# Side-chain preferences at a nanobody interface with a thymidylate kinase-like protein

The target was a thymidylate kinase-like domain-containing protein from the Parcubacteria group. Its site was largely helical, with adjoining loops, and mixed hydrophobic with charged residues.

Target sequence: MFICLEGIAGSGKTTQTKLLADYLKNVKKKEIFTSAVYEGERRKVVSDFMNASGIKLDQNAVMFLFQALHAAQYHEVKNALSINKTVIADRWRYSFFAHHVYQDTFGKNENLMFQLDLLAYRSLEPVSIPPKLRHSL

Starting nanobody (VHH): DVQLQASGGGSVQAGGSLRLSCVASQNVEDFLSLGWYRQVPGSQRERVALILLAWINYAGSVEGRFTISRDNAKNSIYLQMNNLKPEDSAVYYCRAVDDDQYWGQGTQVTVSS

In silico complex, binder last:
Amino acid sequence: MFICLEGIAGSGKTTQTKLLADYLKNVKKKEIFTSAVYEGERRKVVSDFMNASGIKLDQNAVMFLFQALHAAQYHEVKNALSINKTVIADRWRYSFFAHHVYQDTFGKNENLMFQLDLLAYRSLEPVSIPPKLRHSL
Amino acid sequence: DVQLQASGGGSVQAGGSLRLSCVASQNVEDFLSLGWYRQVPGSQRERVALILLAWINYAGSVEGRFTISRDNAKNSIYLQMNNLKPEDSAVYYCRAVDDDQYWGQGTQVTVSS
Repeated sequence: MFICLEGIAGSGKTTQTKLLADYLKNVKKKEIFTSAVYEGERRKVVSDFMNASGIKLDQNAVMFLFQALHAAQYHEVKNALSINKTVIADRWRYSFFAHHVYQDTFGKNENLMFQLDLLAYRSLEPVSIPPKLRHSL
Repeated sequence: DVQLQASGGGSVQAGGSLRLSCVASQNVEDFLSLGWYRQVPGSQRERVALILLAWINYAGSVEGRFTISRDNAKNSIYLQMNNLKPEDSAVYYCRAVDDDQYWGQGTQVTVSS
């Protein structure tokens, strides 16, 4: 099963992801894989590259770095699903973050970013869960 | 939930400097994008400076004169504006983005010739 937590506010998202993962693991006895596209080791590696002395990145370089992160996320999620894990993704190609960042940062290349996302994520689609349905309060 | 408070605007003569501040109600490292935008009456809000993950970008009209920075200990981002011009006069807004977007209240910058 492949789930995306769409529409969750920033500071609440980590808590909601943990609560859902714990419920599915402990109550429904599922093996869980959580995928955080812009977090953890991938974020650290990309941020270190962006900060590296003597390297300047233009908008195009940043665009391709984001697509590399998306392609890496696809690979991890596909592999987890292939071994019958339940996957919870924090974002997928049409996330609220992607929509605002693409329009604001990549402007004239916004449509290209969405086309590259089709290549990175292929036909793999989650079921989105609105925040109101979780009743985590 | 997230609140941004912008400050540091004011009036200055051309060639002067100002430093804008924006204090967040949570750690600024938690946002994937942080930026400064400006708007003159009757125009669309335009991006001035951006931090996206660790990448920094400036609008061409301010490059070399403005510097965006962040101070994680103070939960703040800054815009140092040097060599100000009359065309820099606008309301300046800070923005933070994670799974939602958050805007500070504007701070007026007025540059007289």

All structures and binding outcomes were computational predictions, not measurements. Residues were numbered sequentially along each chain, without an antibody scheme. Each round began from the running best, and its replacements were discarded unless noted otherwise.

## CDR1 and the neighbouring loops

With F31V+A54L, in round 1, the binder was predicted to bind far less tightly than the starting design. Binder Phe31 had made no steady contact, while Ala54 had rested against target Ser47 and Met50. Leucine may have crowded that helix, but the variant could not be placed reliably, and neither replacement was tested alone.

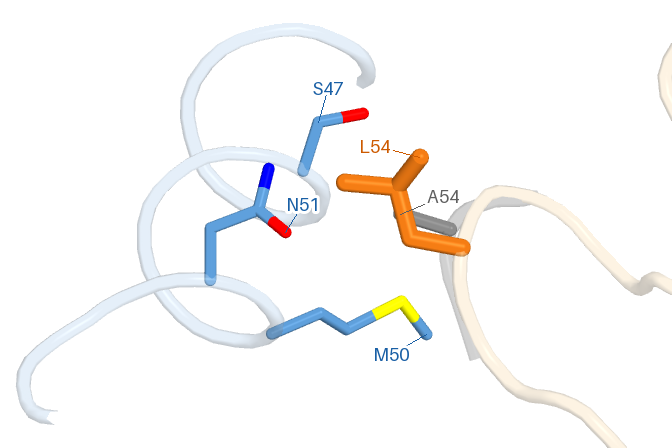
A54L beside target Ser47, Met50 and Asn51, with the old side chain gray, the new one orange and target residues blue. Dashes in these pictures mark polar contacts in a single prediction; the text follows the consensus of the predictions, so the two can differ.

After S33A+Q101E, in round 2, the complex was expected to form more readily, and this design became the running best. Binder Ser33 had lacked a steady partner, whereas alanine grazed target Phe97 and Val101, a nonpolar setting suited to a methyl group. Binder residue 101 shifted from target His100 to Phe96. This round alone could not apportion the gain.

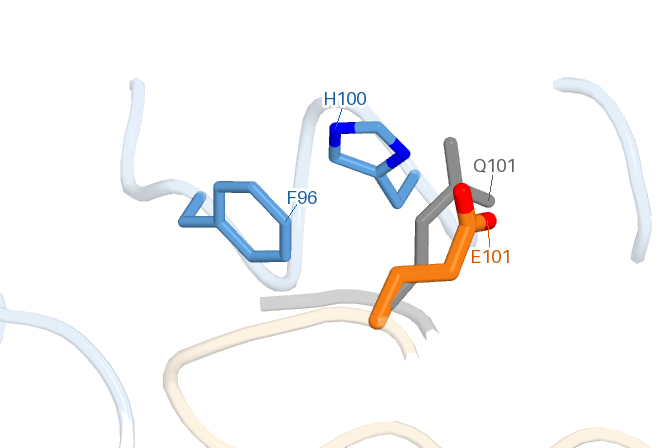
Q101E with target Phe96 and His100.

The Q26L variant of round 3 showed better predicted binding and was carried forward as the running best. Glutamine and the less polar leucine both merely brushed target Ser11 from this CDR1 position, so the contacts did not explain the improvement.

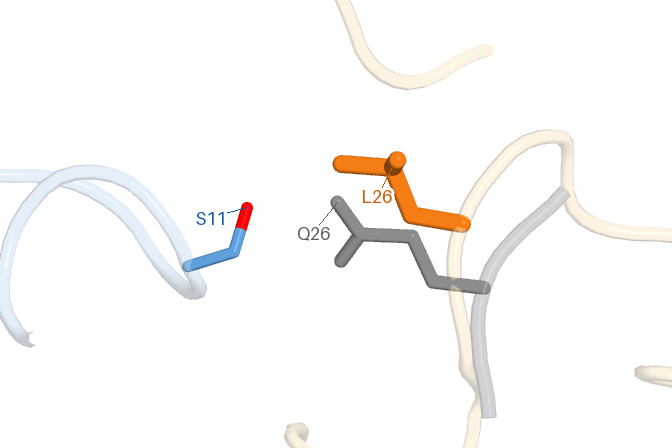
Q26L beside target Ser11.

## The CDR2 face

With L53Y, in round 4, the modelled binder held the target far less tightly. Binder Leu53 had nestled against target Met50 and Phe66. Tyrosine kept these partners, reached target Tyr38, Arg43, Val46 and Leu69, and hydrogen-bonded to the Tyr38 backbone. Despite the added contacts, its rigid ring probably fitted less well than the smaller leucine.

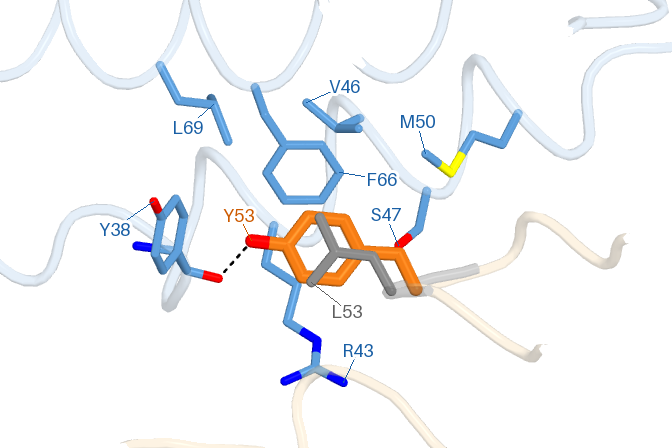
L53Y among target Tyr38, Arg43, Val46, Met50, Phe66 and Leu69.

After N57K, in round 5, the complex was predicted to form far less readily. Binder Asn57 had no persistent contact, and lysine added a hydrogen bond to target Gln59. In CDR3, however, Arg95 lost its bond to the target His100 backbone, and Val97 left target Val101. These distant losses may have outweighed the local gain.

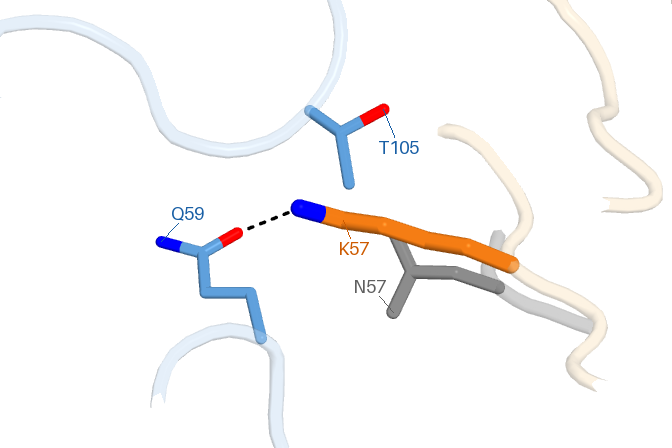
N57K with target Gln59 and Thr105.

## CDR3 and its surroundings

The D99Q variant of round 6 showed much poorer computed binding. Binder Asp99 had formed salt bridges with target Lys13 and Arg91. Glutamine still lay against Lys13, but its neutral amide could not pair with either charge, suggesting that polarity alone was insufficient.

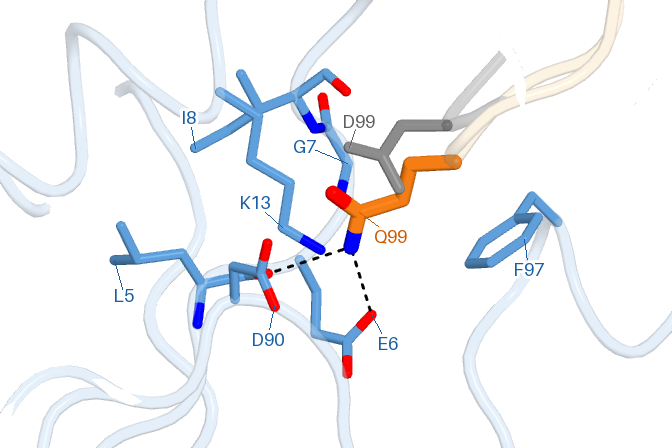
D99Q near target Gly7, Ile8, Lys13, Asp90 and Phe97.

With D99W, in round 7, the binder was expected to bind far less tightly. Tryptophan pressed against target Lys13, Asp90, Arg91 and Ser95, and its backbone hydrogen-bonded to target His99. This broader contact apparently could not compensate for the aspartate's salt bridges.

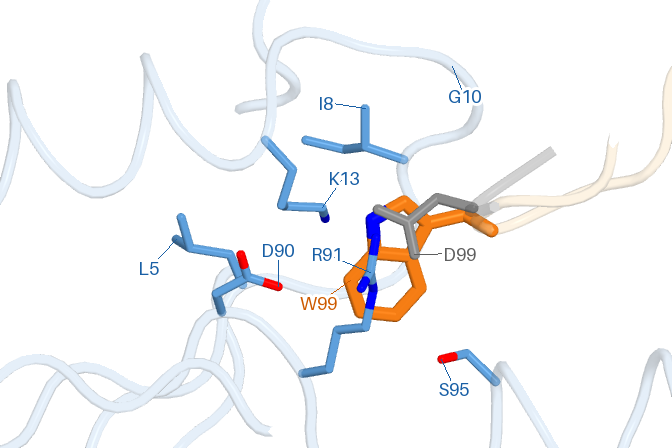
D99W among target Lys13, Asp90, Arg91 and Ser95.

After E29I+V97Y, in round 8, the modelled complex formed far less readily. Binder residue 29, in CDR1, only skimmed target Arg43 in either form. Binder Val97 had touched target Val101, whereas tyrosine also reached target His100 and Asp104, hydrogen-bonding to the latter. Meanwhile binder Tyr37, Arg95 and Asp98 lost contacts. The ring may have displaced its neighbours, although its effect could not be separated from that of E29I.

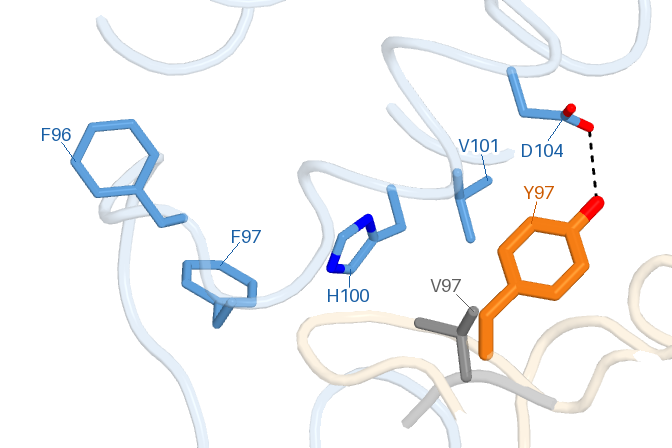
V97Y with target Phe96, Phe97, His100, Val101 and Asp104.

The F31W+D99A variant of round 9 showed far poorer predicted binding. Either ring at binder position 31 scarcely reached target Arg43. Alanine at position 99 exchanged the salt bridges for glancing contact with target Ile8, Ala9, Lys13 and Arg91. The result agreed with a need for negative charge there, though F31W could have contributed.

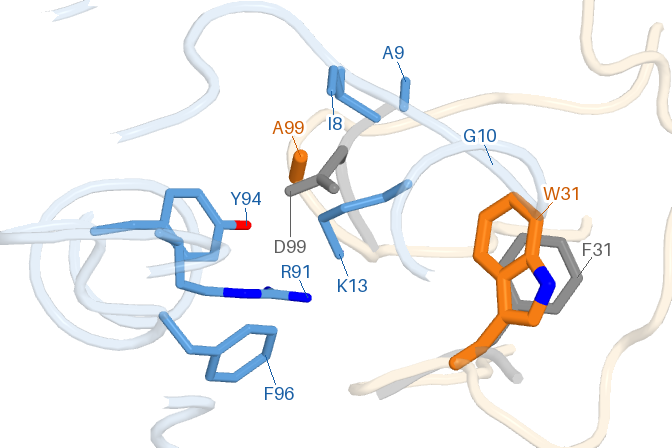
F31W+D99A with target Ile8, Ala9, Lys13 and Arg91.

With E101Q, in round 10, the binder was predicted to bind about as tightly, and the running best kept Glu101. The restored glutamine retained contact with target Phe96 and added packing and a hydrogen bond to target His100. Because this reversal mattered so little, S33A was the likelier source of the gain in round 2.

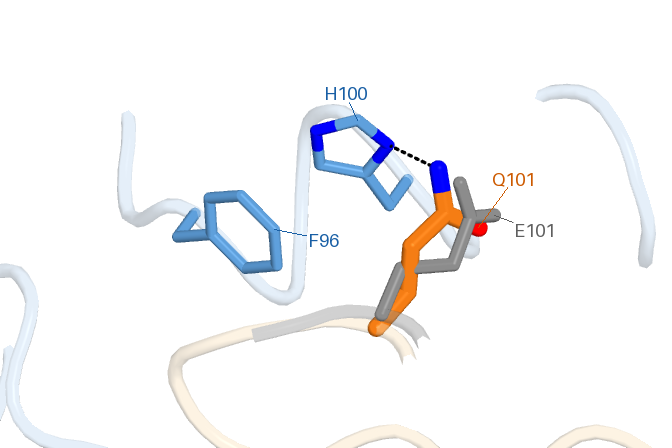
E101Q beside target Phe96 and His100.

## Across CDR2 and CDR3

After L50E+D98L, in round 11, the complex was expected to form far less readily. Binder Leu50, in CDR2, had leaned on target Thr105, whereas glutamate only grazed target His100. Framework Tyr37 also lost its hold on target Asp104. Binder residue 98 kept its backbone hydrogen bond to target Arg91. Repulsion between the new glutamate and Asp104 was plausible, but the paired replacements left the cause uncertain.

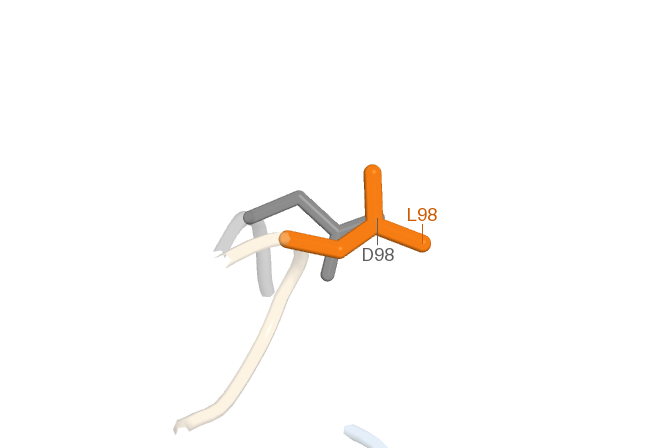
D98L, with the earlier binder superimposed on the new pose and no target residue near enough to draw.

The D99Y variant of round 12 showed much poorer modelled binding. Tyrosine lay against target Lys13, Arg91 and Phe97, and hydrogen-bonded to Arg91 and the target Asp90 backbone. These neutral interactions seemed a poor substitute for the aspartate's ion pairs.

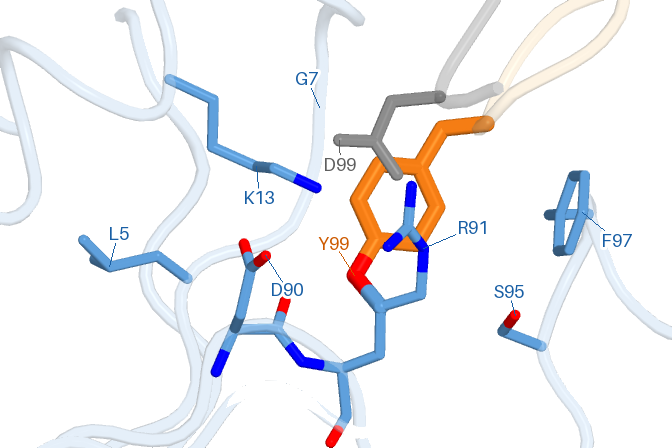
D99Y among target Lys13, Asp90, Arg91 and Phe97.

With L50D, in round 13, the binder was computed to bind far less tightly. Aspartate retained little of the leucine's contact with target Thr105, and framework Arg47 lost its salt bridge to target Asp104. An acid here was thus unfavourable by itself, probably because it replaced nonpolar packing with a negative charge near another.

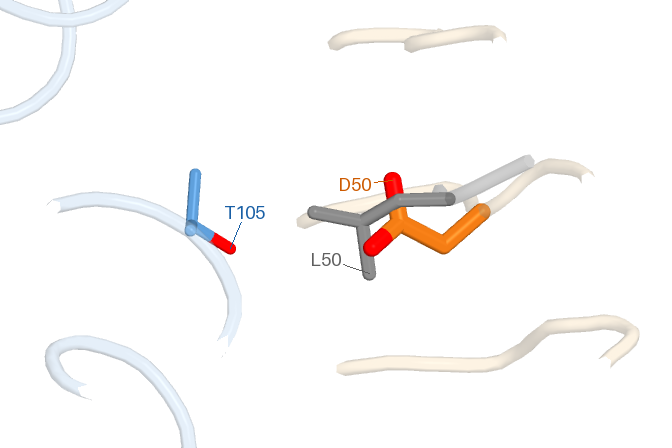
L50D beside target Thr105.

After D99L, in round 14, the complex was predicted to form far less readily. Leucine met target Gly7 and Tyr94 instead of Lys13 and Arg91. Since it branches like aspartate but is uncharged, the result again pointed to the missing carboxylate.

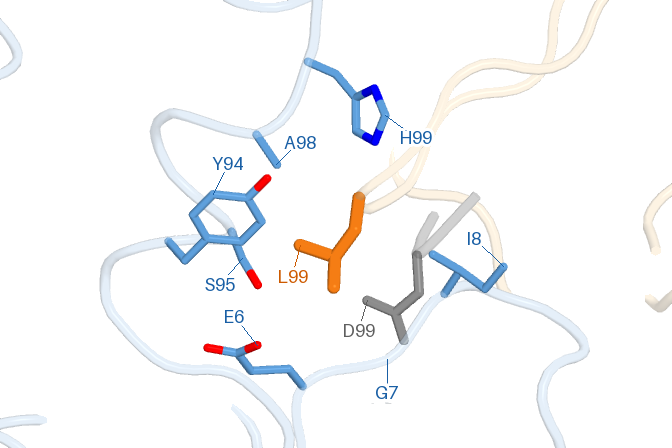
D99L near target Gly7, Ile8, Tyr94 and Ser95.

The L53F variant of round 15 showed poorer predicted binding. Phenylalanine kept the leucine's contacts with target Met50 and Phe66 and extended to target Tyr38, Arg43 and Leu69. The loss was smaller than with tyrosine, suggesting that ring bulk carried a cost and the hydroxyl added to it.

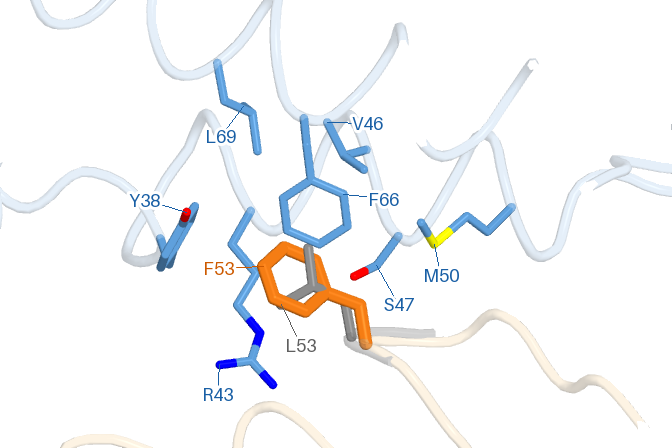
L53F among target Tyr38, Arg43, Met50, Phe66 and Leu69.

With F31W+L50R, in round 16, the binder was expected to bind less tightly. Binder residue 31 remained at the fringe of target Arg43. Arginine preserved the leucine's packing against target Thr105, hydrogen-bonded to it and formed a salt bridge with target Asp104, while binder Arg47 lost its packing there. The arginines may have competed for Asp104, although neither replacement was isolated.

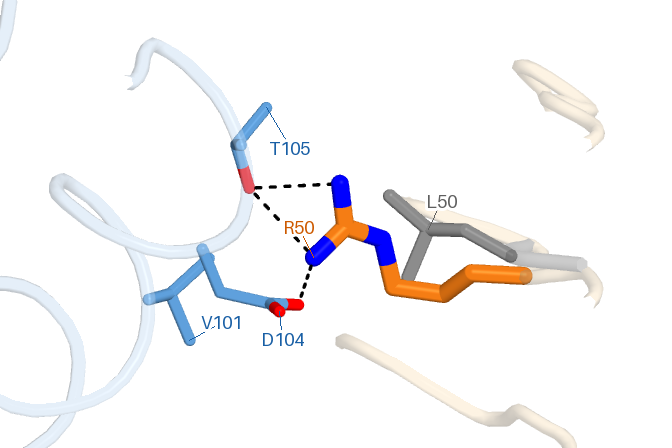
L50R with target Val101, Asp104 and Thr105.

## The interface as a whole

The best design overall was that of round 3, carrying Q26L+S33A+Q101E. It was predicted to bind far better than the starting nanobody, with moderate confidence in the modelled interface.

Final sequence: DVQLQASGGGSVQAGGSLRLSCVASLNVEDFLALGWYRQVPGSQRERVALILLAWINYAGSVEGRFTISRDNAKNSIYLQMNNLKPEDSAVYYCRAVDDDEYWGQGTQVTVSS

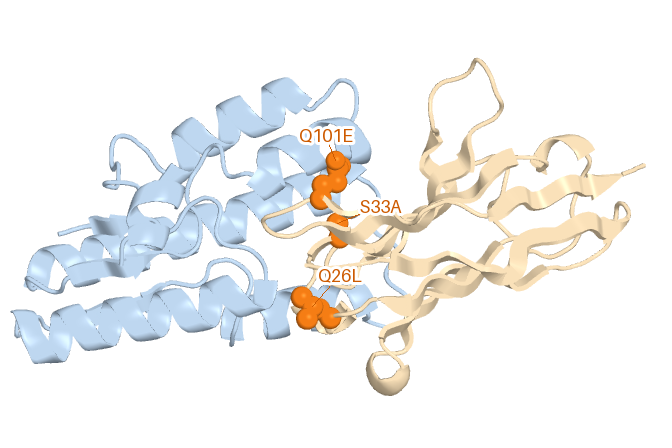
The final complex, with the target pale blue, the binder pale orange and side chains that differ from the start as orange spheres.

The predictions most clearly favoured aspartate at binder position 99, paired with target Lys13 and Arg91. Every variant with a neutral residue there fared far worse. In CDR2 they favoured a hydrophobic face, with Leu50 against target Thr105 and Leu53 against target Met50 and Phe66. They also favoured Leu26 and probably Ala33 in CDR1, while position 101 accepted glutamate or glutamine.

Binder Tyr37, Arg47 and Arg95 supplied hydrogen bonds and positive charge around target Asp104, and binder Leu32, Leu52 and Trp55 added hydrophobic packing, although none of these was varied. The predictions argued against charge at binder position 50, especially an acid, against aromatic rings at 53 and against lysine at 57. Less certainly, they disfavoured enlarging Ala54 or Val97. Bulkier side chains repeatedly gained contacts while losing predicted affinity, which suggested that this site rewarded matched charge and a compact fit.